The target was small ribosomal subunit protein bS20 from unclassified Candidatus Saccharibacteria.

Target sequence: MPNIKSAQKRMRQNTSRYRENLSAKRAMRQAIKDSYDAIATGQQQQAREHAKTAQKAIDKAVKKGVIKKNTAARKKSRLNRQLEQAFASTTKTKSTSGGSQKQTSGSKEREAGSKK

Starting antibody Fv, with each chain numbered sequentially: VH: QVQLQQSDAELVKPGASVKISCKASGYTRTNLIFHWAKQKPEQGLEWIGYIWQDVDYIKYNEKFKGKATLTADKSSSTAYMQLNSLTSEDSAVYFCKRFHATHWGQGTTLTVSS VL: DIQMTQSPASLSVSVGETVTITCRASENIGDNIAWYQQKQGKSPQLLVYAADNLADGVPSRFSGSGSGTQYSLKINSLQSEDFGSYYCQHSSPDGITFGGGTRLEIK

In silico complex, binder last:
């Protein structure tokens, strides 16, 4: 009889852990997708906000064992590289006269898209 | 600076398919996101979708799913749009653009004539 | 699905006049709007982004304004090179929507 109660408790815990892990995986995928969608449509501020959410979700997925540390590092590195290339490249293209590093069109679109 | 060169105008028959190209040059080692738009003379501009070759991601306007297929060649910095089952409603100028630069391609005129 | 209603559809004006073109969004777009100029036979070129930011190289006679669902492009002291078509564009992570356009013609 004691073994039956212990087995039932382990089953409830395993089911709860499965659902939590699935939720963490979905949150990570969605936040990465939202980040890429914002980058691709020029929403710099929304992209940076979603990237912060994605980094937190990736770290949570590592903590829950849903992905390995090396996989998480690659996902974060790829996201950060794409974010900087998308907006820093626009800045670099415009720096030919006088060496100015002003963040122009991309930065303002991000800011406008995230307020109000 | 960054240039987007599109393929030449096409004259095709109804029911055919066509593949329009868009090649980026000028700073080829950066993030390449190609947006596509359609412009009929009296109907203005419609967004078709984009392809992001660096992350193998494609997004379509629902109106163009099944009509348009977006692909890219990473090695040549070239994006492609295939239009299928052509009708006279597909006759338009098609533009490619990169969103994070203000640069548009010169446009590709498609004429679908019976 | 966000709709962008642009008005007027066409406008005949003289050089030196001031022109206002408007776009109404079907919902709040948070200043996420751009304005383009397109001359006949050419591709569109960016004028204004994020509602009120002038793109590099655009003359100061162009300005954008608005908030929420109502946005405008203003051209002060119209010049002969300003005739053509104008489009507003809303962009979001879900996609891009253009206004119907405004043809600006010489009176």
């Amino acid at each position: 009889m004691p073994n039956i109660k212990s087995a039932q408790k382990r089953m409830r815990q395993n089911t709860s852990r499965y659902r939590e892990n699935l939720s963490a995986k979905r949150a990570m995928r969605q936040a990465i997708k939202d980040s890429y969608d914002a980058i691709a449509t020029g929403q710099q501020q929304q992209a940076r906000e979603h990237a912060k959410t994605a980094q937190k979700a990736i770290d949570k997925a590592v903590k829950k064992g849903v992905i390995k540390k090396n996989t998480a590092a690659r996902k974060k590195s790829r996201l950060n590289r794409q974010l900087e290339q998308a907006f820093a490249s626009t800045t670099k293209t415009k720096s030919t006269s006088g060496g100015s590093q002003k963040q122009t069109s991309g930065s303002k679109e991000r800011e406008a898209g995230s307020k109000k | 600076q960054v240039q987007l060169q599109q393929s030449d105008a096409e004259l095709v028959k109804p029911g055919a398919s066509v593949k329009i190209s868009c090649k980026a040059s000028g700073y080829t080692r950066t993030n390449l996101i190609f947006h596509w738009a359609k412009q009929k003379p009296e109907q203005g501009l419609e967004w078709i979708g984009y392809i992001w070759q660096d992350v193998d991601y494609i997004k379509y306007n629902e109106k163009f799913k099944g009509k348009a297929t977006l692909t890219a060649d990473k090695s040549s910095s070239t994006a492609y749009m295939q239009l299928n089952s052509l009708t006279s409603e597909d006759s338009a100028v098609y533009f490619c653009k990169r969103f994070h630069a203000t640069h548009w391609g010169q446009g590709t005129t498609l004429t679908v004539s019976s | 699905d966000i709709q962008m209603t642009q008005s007027p559809a066409s406008l005949s004006v003289s050089v030196g006049e001031t022109v206002t073109i408007t776009c109404r969004a079907s919902e709040n777009i948070g200043d996420n709007i751009a304005w383009y100029q397109q001359k006949q036979g050419k591709s569109p070129q960016l004028l204004v982004y994020a509602a009120d930011n002038l793109a590099d190289g655009v003359p100061s006679r162009f300005s954008g304004s608005g908030s929420g669902t109502q946005y405008s492009l203003k051209i002060n002291s119209l010049q002969s090179e300003d005739f053509g078509s104008y489009y507003c564009q809303h962009s979001s992570p879900d996609g891009i929507t253009f206004g119907g356009g405004t043809r600006l013609e010489i009176k």

All structures and effects on binding were computed by a model, and none was measured.

## Candidate 1

Heavy Y50->R, in CDR-H2, came out behind the starting design in the prediction. The tyrosine had hydrogen-bonded to target D37 and rested against A40. Arginine might seem a natural partner for an aspartate, but the model could not place this variant reliably, so no new contacts could be assessed.

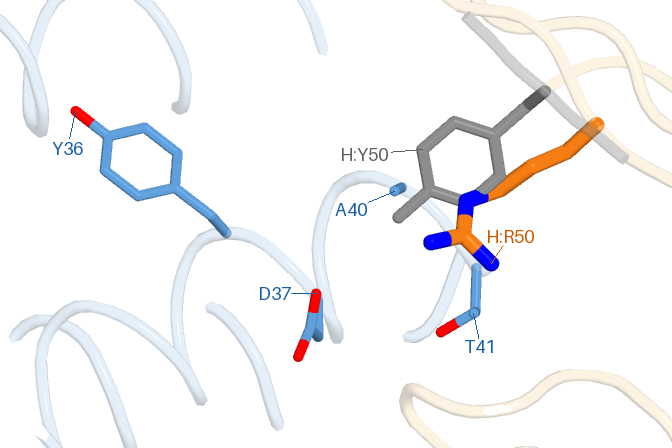
Heavy Y50->R near target Y36, D37, A40 and T41, with the old side chain gray, the new one orange and target residues blue. In every panel, a dashed line is a polar contact in that particular model; some don't hold up in repeat predictions, and the text doesn't count them.

## Candidate 2

Light G30->K, in CDR-L1, left predicted binding about the same. Neither residue made lasting contact with the target. The binder shifted and heavy Y57 reached target K33, but the starting design remained the running best.

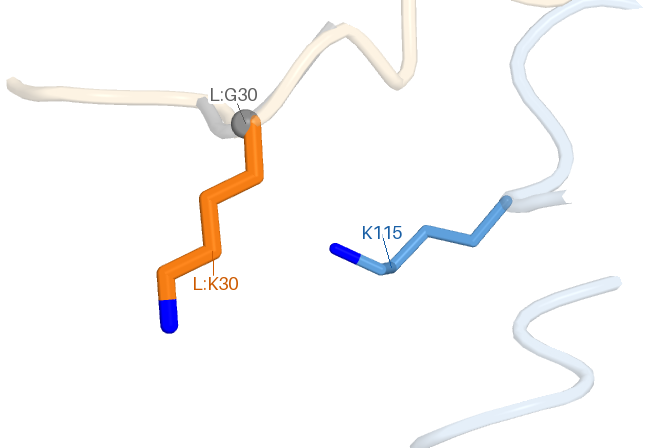
Light G30->K near target K115, with the old binder overlaid on the new pose.

## Candidate 3

With heavy T102->N, in CDR-H3, predicted binding was stronger, and this became the running best. Threonine had no stable target contact, and asparagine only grazed target R110. Heavy Y57 again reached target K33, but that had brought no gain in candidate 2, so the contacts did not explain the improvement.

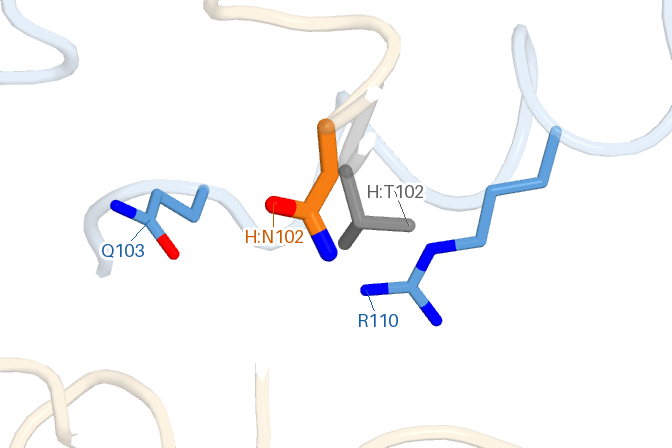
Heavy T102->N near target Q103 and R110, with the old binder overlaid on the new pose.

## Candidate 4

Heavy Y57->H in CDR-H2 and light P93->L in CDR-L3 together came out ahead in the prediction, and both were carried forward. Histidine kept the tyrosine's hydrogen bond to target D37 and its packing against K33 and Y36. Leucine stayed against target D37 and A38 but traded Q43 and Q46 for D34 and H50, while nearby light-chain hydrogen bonds rearranged. Its longer side chain may have covered the helical surface better, though neither mutation was tested alone.

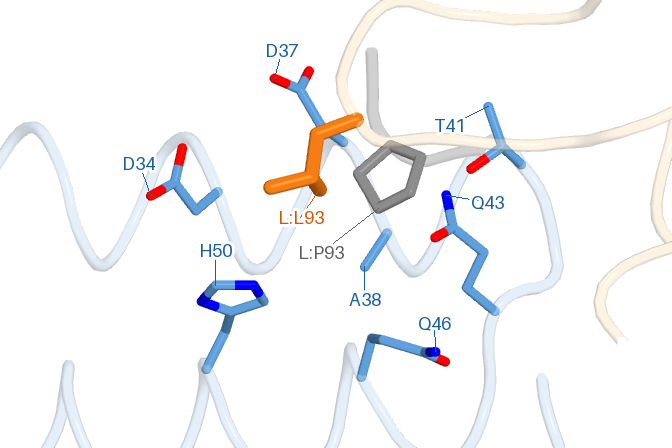
Light P93->L among target D34, D37, A38, Q43, Q46 and H50.

## Candidate 5

Pairing heavy T30->P in CDR-H1 with light N32->D in CDR-L1 made little difference to predicted binding, and neither was kept. Proline brushed target Q85 just as threonine had. Aspartate settled against target Q43, where asparagine had only skimmed Q43 and Q46.

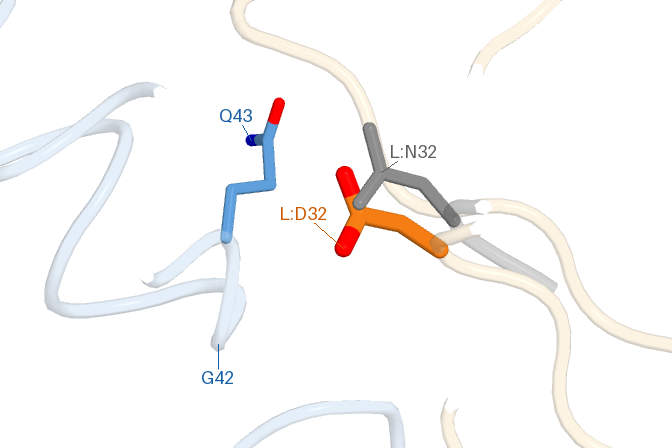
Light N32->D beside target G42 and Q43, with the old binder overlaid on the new pose.

## Candidate 6

Heavy N31->G, in CDR-H1, made the antibody less likely to bind, by the model. Asparagine had lightly touched target Q82, Q85 and A86, whereas glycine held no contact. As the pose moved, light S91 also lost its packing and hydrogen bond with target T41. Even a lightly engaged side chain may have helped seat the loop, which glycine would leave more flexible.

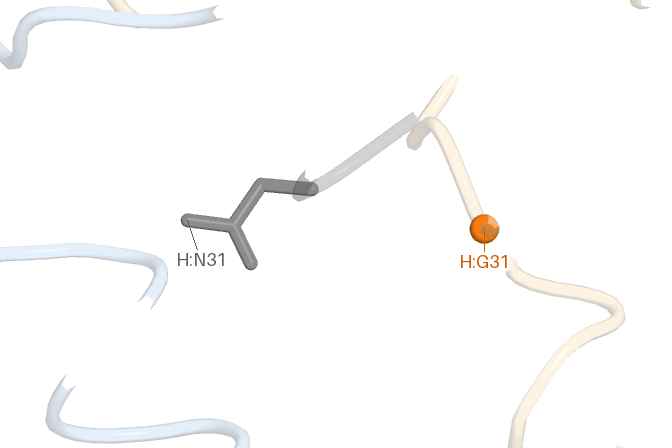
Heavy N31->G, with the old binder overlaid on the new pose and no target residue close enough to draw.

## Candidate 7

Heavy N31->H with light S91->N, in CDR-L3, fell behind the running best in the prediction. Histidine hydrogen-bonded to target Q82 and packed against Q82 and A86. The new asparagine kept serine's hydrogen bond to the target T41 backbone but lost its packing against T41 and Q43. That loss may have outweighed the added contacts, although the two effects could not be separated.

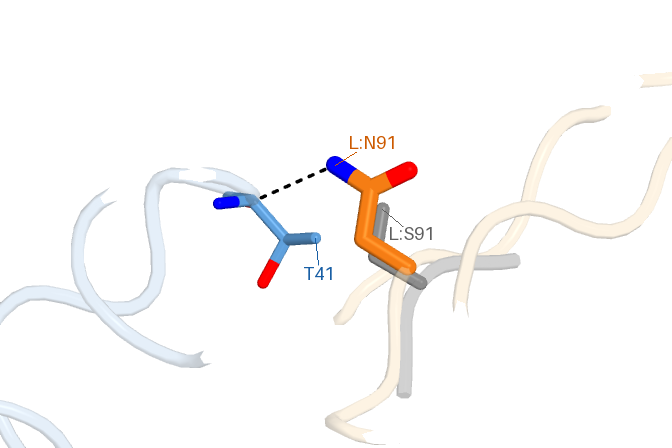
Light S91->N beside target T41, with the old binder overlaid on the new pose.

## Candidate 8

Predicted binding was weaker for heavy Y50->I combined with light S91->R. Isoleucine still met target A40 but could not hydrogen-bond to D37. Arginine formed a salt bridge with target E109, while giving up serine's hydrogen bond to T41 and its contact with Q43. Heavy H57 also left target K33. The new charge pair apparently did not make up for these losses.

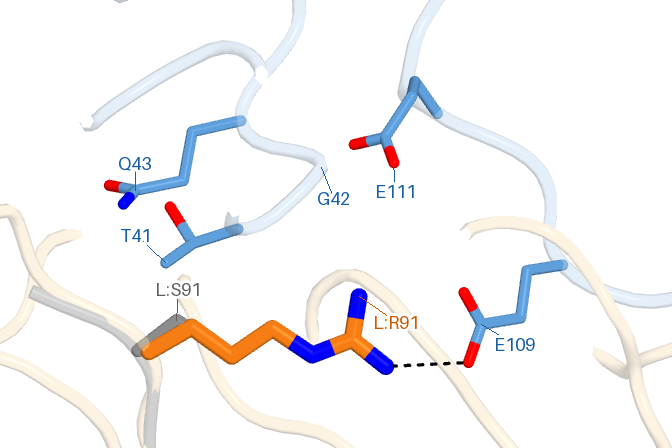
Light S91->R among target T41, G42, Q43, E109 and E111, with the old binder overlaid on the new pose.

## Candidate 9

Two CDR-H2 mutations, heavy Y50->N and V55->I, came out behind in the prediction. The shorter asparagine lost the hydrogen bond to target D37 and only grazed A40 and T41. Valine had fitted against target Y36, R78 and Q82, but isoleucine retained just Y36. The extra bulk may have suited that spot poorly, though either mutation could have contributed.

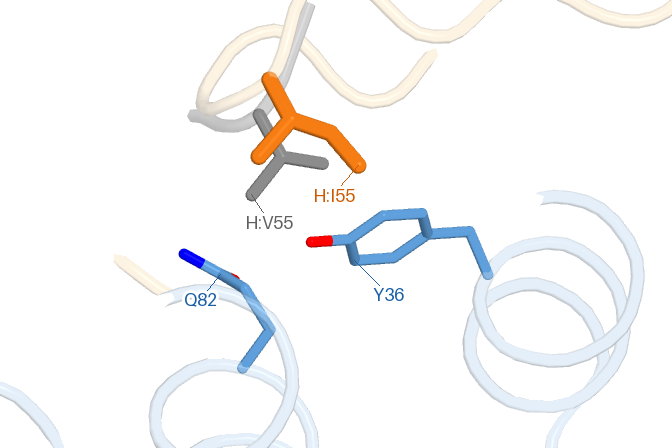
Heavy V55->I near target Y36 and Q82, with the old binder overlaid on the new pose.

## Candidate 10

Heavy I33->V, in CDR-H1, together with light N32->D was about as likely to bind as the running best, by the model, and was not adopted. Valine packed against target A40 as isoleucine had, suggesting that a slightly smaller hydrophobic residue could do the same job. The aspartate again lay against target Q43.

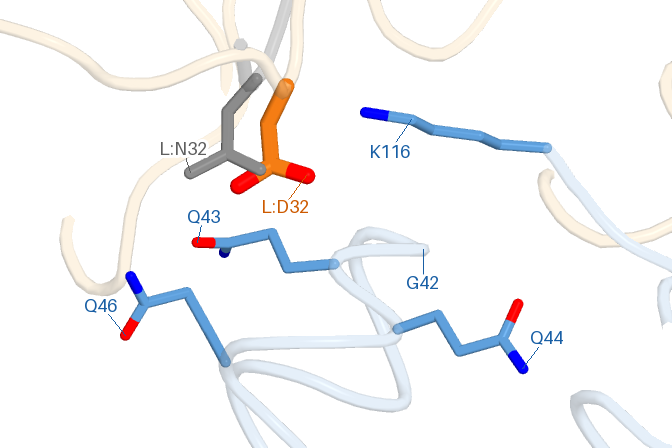
Light N32->D near target G42, Q43, Q44, Q46 and K116, with the old binder overlaid on the new pose.

## Candidate 11

Heavy Y50->N with heavy H100->N, in CDR-H3, came out level in the prediction, so the running best stood. Position 50 again lost its bond to target D37. Histidine had hydrogen-bonded to the target I39 backbone and packed against A86 and F87. Its replacement instead met target E109 and R110, with a backbone hydrogen bond to E111. These contacts in the target's C-terminal tail may have offset the losses; in any case, heavy Y50 was not indispensable.

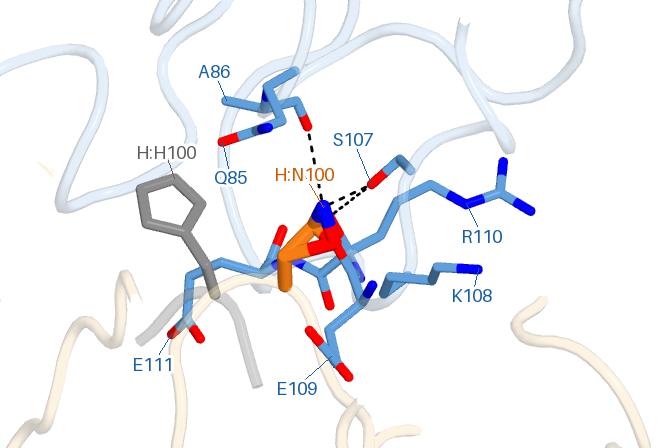
Heavy H100->N near target Q85, A86, E109, R110 and E111.

## Candidate 12

On its own, light N32->D left predicted binding essentially unchanged and was not kept. Faint contacts with target Q43 and Q46 again became firmer packing against Q43. The added negative charge formed no salt bridge, which may explain its lack of effect.

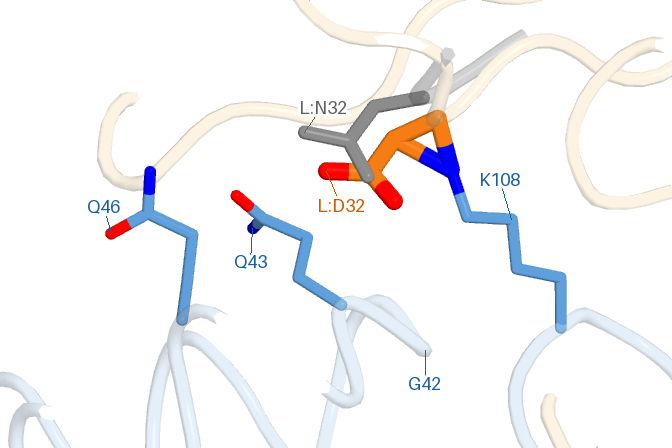
Light N32->D near target G42, Q43, Q46 and K108, with the old binder overlaid on the new pose.

## Candidate 13

Heavy N31->V plus light N32->D roughly tied with the running best in the prediction and was set aside. Valine packed against target Q85 and A86, and aspartate against Q43. Given the outcome with glycine, having a side chain at heavy position 31 seemed to matter more than its being polar.

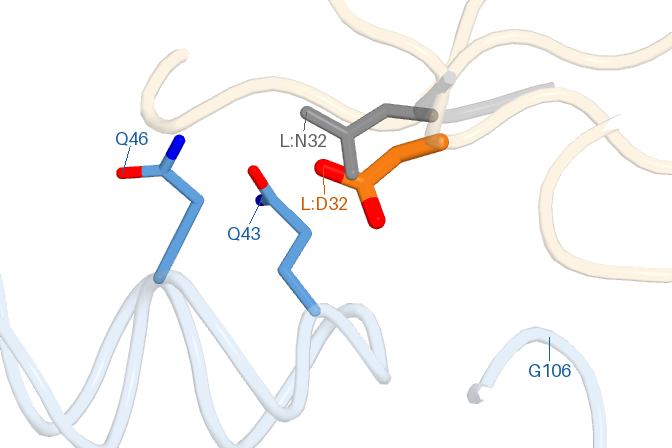
Light N32->D near target Q43, Q46 and G106, with the old binder overlaid on the new pose.

## Candidate 14

With heavy H35->L in CDR-H1 and heavy Y50->F, predicted binding was far weaker. Histidine had hydrogen-bonded to the target A40 backbone and tyrosine to D37, and neither new side chain could do so. No dependable pose emerged. Removing both polar anchors was a plausible cause, and since candidate 11 had tolerated losing the D37 bond, heavy H35 may have mattered particularly.

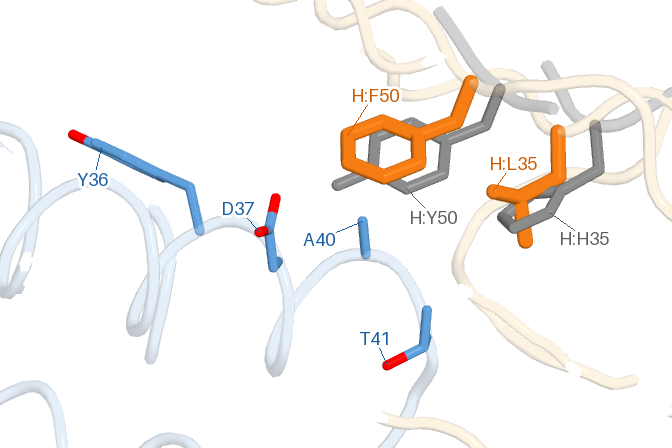
Heavy Y50->F and H35->L near target Y36, D37, A40 and T41.

## Candidate 15

The CDR-H3 pair heavy F99->M and H100->N produced no clear change in predicted binding and was not retained. Phenylalanine had covered target T41 and G42, while the more flexible methionine met A40, G42 and A86. Asparagine replaced histidine's contacts with a hydrogen bond to the target A86 backbone. Heavy N31 gained hydrogen bonds and heavy H57 left target K33, so gains and losses may have balanced.

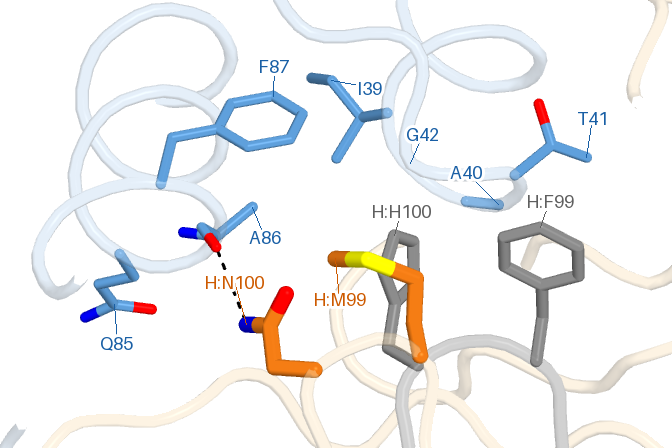
Heavy H100->N and F99->M among target I39, A40, G42, A86 and F87.

## Candidate 16

Heavy N31->T with heavy I33->W was much less likely to bind, by the model, which found no reliable pose. Asparagine had skimmed target Q82, Q85 and A86, and isoleucine had sat against A40. Valine, similar in shape to threonine, had been tolerated at position 31, so crowding by tryptophan was the likelier explanation, though it was not isolated.

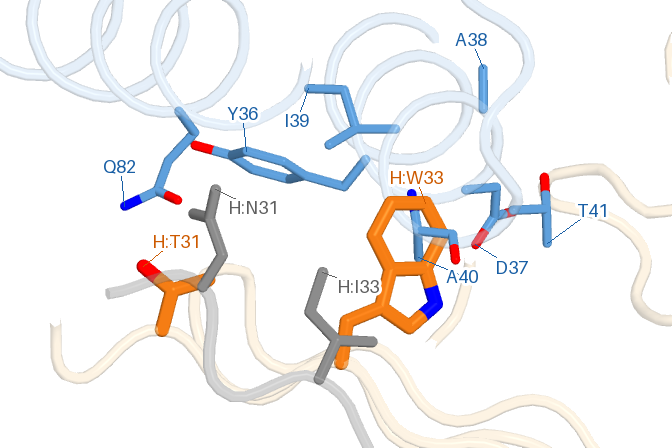
Heavy N31->T and I33->W overlaid on the earlier design's pose, near target Y36, D37, I39, A40 and Q82.

## Candidate 17

Heavy W52->F, in CDR-H2, with light N32->D came out ahead in the prediction and became the running best. Phenylalanine kept tryptophan's packing against target Y36, I39 and Q82 but not A40, and aspartate now met G113. Heavy N31 gained hydrogen bonds to target Q82, while light S91 lost its bond to T41. Because light N32->D alone had been neutral, the smaller ring probably drove the gain, perhaps by reseating the binder, though the two could have cooperated.

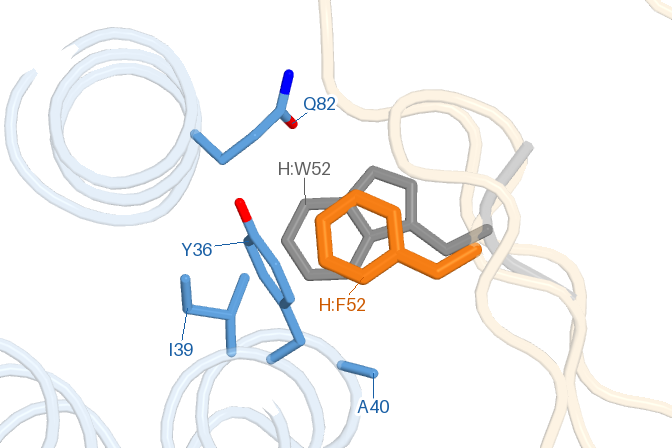
Heavy W52->F among target Y36, I39, A40 and Q82, with the old binder overlaid on the new pose.

## Candidate 18

Predicted binding was stronger with heavy H100->G and A101->S, both in CDR-H3, and both were kept. Histidine's contacts with target I39, A86 and F87 gave way to hydrogen bonds from the glycine backbone to R110 and E111. Serine grazed target R110, much as alanine had grazed E109. Heavy F99 moved from target T41 and G42 to A86, and the backbones of heavy R29 and T30 bonded to Q85. Glycine may have made room for the target's tail, but the mutations were only tested together.

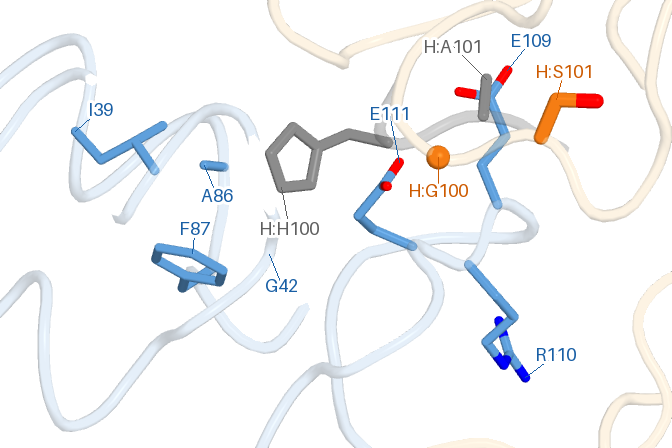
Heavy H100->G and A101->S near target I39, A86, F87, E109, R110 and E111.

## The final design

Candidate 18 was the best overall, with a confidently modelled interface and far stronger predicted binding than the start. It carried heavy W52->F, Y57->H, H100->G, A101->S and T102->N, and light N32->D and P93->L.

Final sequence: VH: QVQLQQSDAELVKPGASVKISCKASGYTRTNLIFHWAKQKPEQGLEWIGYIFQDVDHIKYNEKFKGKATLTADKSSSTAYMQLNSLTSEDSAVYFCKRFGSNHWGQGTTLTVSS VL: DIQMTQSPASLSVSVGETVTITCRASENIGDDIAWYQQKQGKSPQLLVYAADNLADGVPSRFSGSGSGTQYSLKINSLQSEDFGSYYCQHSSLDGITFGGGTRLEIK

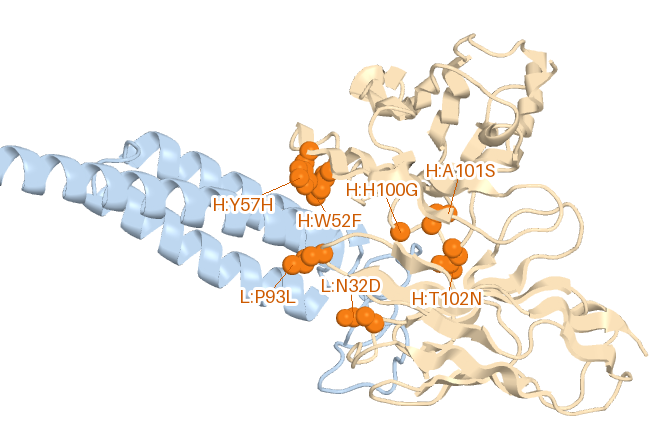
The final complex, with the target pale blue, the binder pale orange and side chains that differ from the start as orange spheres.

## What the predictions favored

The interface centered on the target helix spanning K33 to T41. The predictions favored hydrogen-bonding side chains at heavy 35, 50 and 57 for the target A40 backbone and D37, with heavy K59 adding a salt bridge to D37. Around these, they favored moderately sized hydrophobic residues: isoleucine or valine at heavy 33, phenylalanine at heavy 52, valine at heavy 55 and leucine at light 93.

Target Q82, Q85 and A86 formed a second patch, met by asparagine at heavy 31, where valine was also tolerated. In the final model, glycine at heavy 100 lay against the target's tail, with salt bridges from heavy K97 to target E111 and light D31 to target K115. That tail was probably flexible, making these contacts less certain.

The predictions argued against arginine at heavy 50 and glycine at heavy 31. On evidence from paired mutations only, they also discouraged enlarging heavy 33, heavy 55 or light 91, and above all against hoping that greasy side chains could replace the hydrogen bonds of heavy H35 and Y50 together.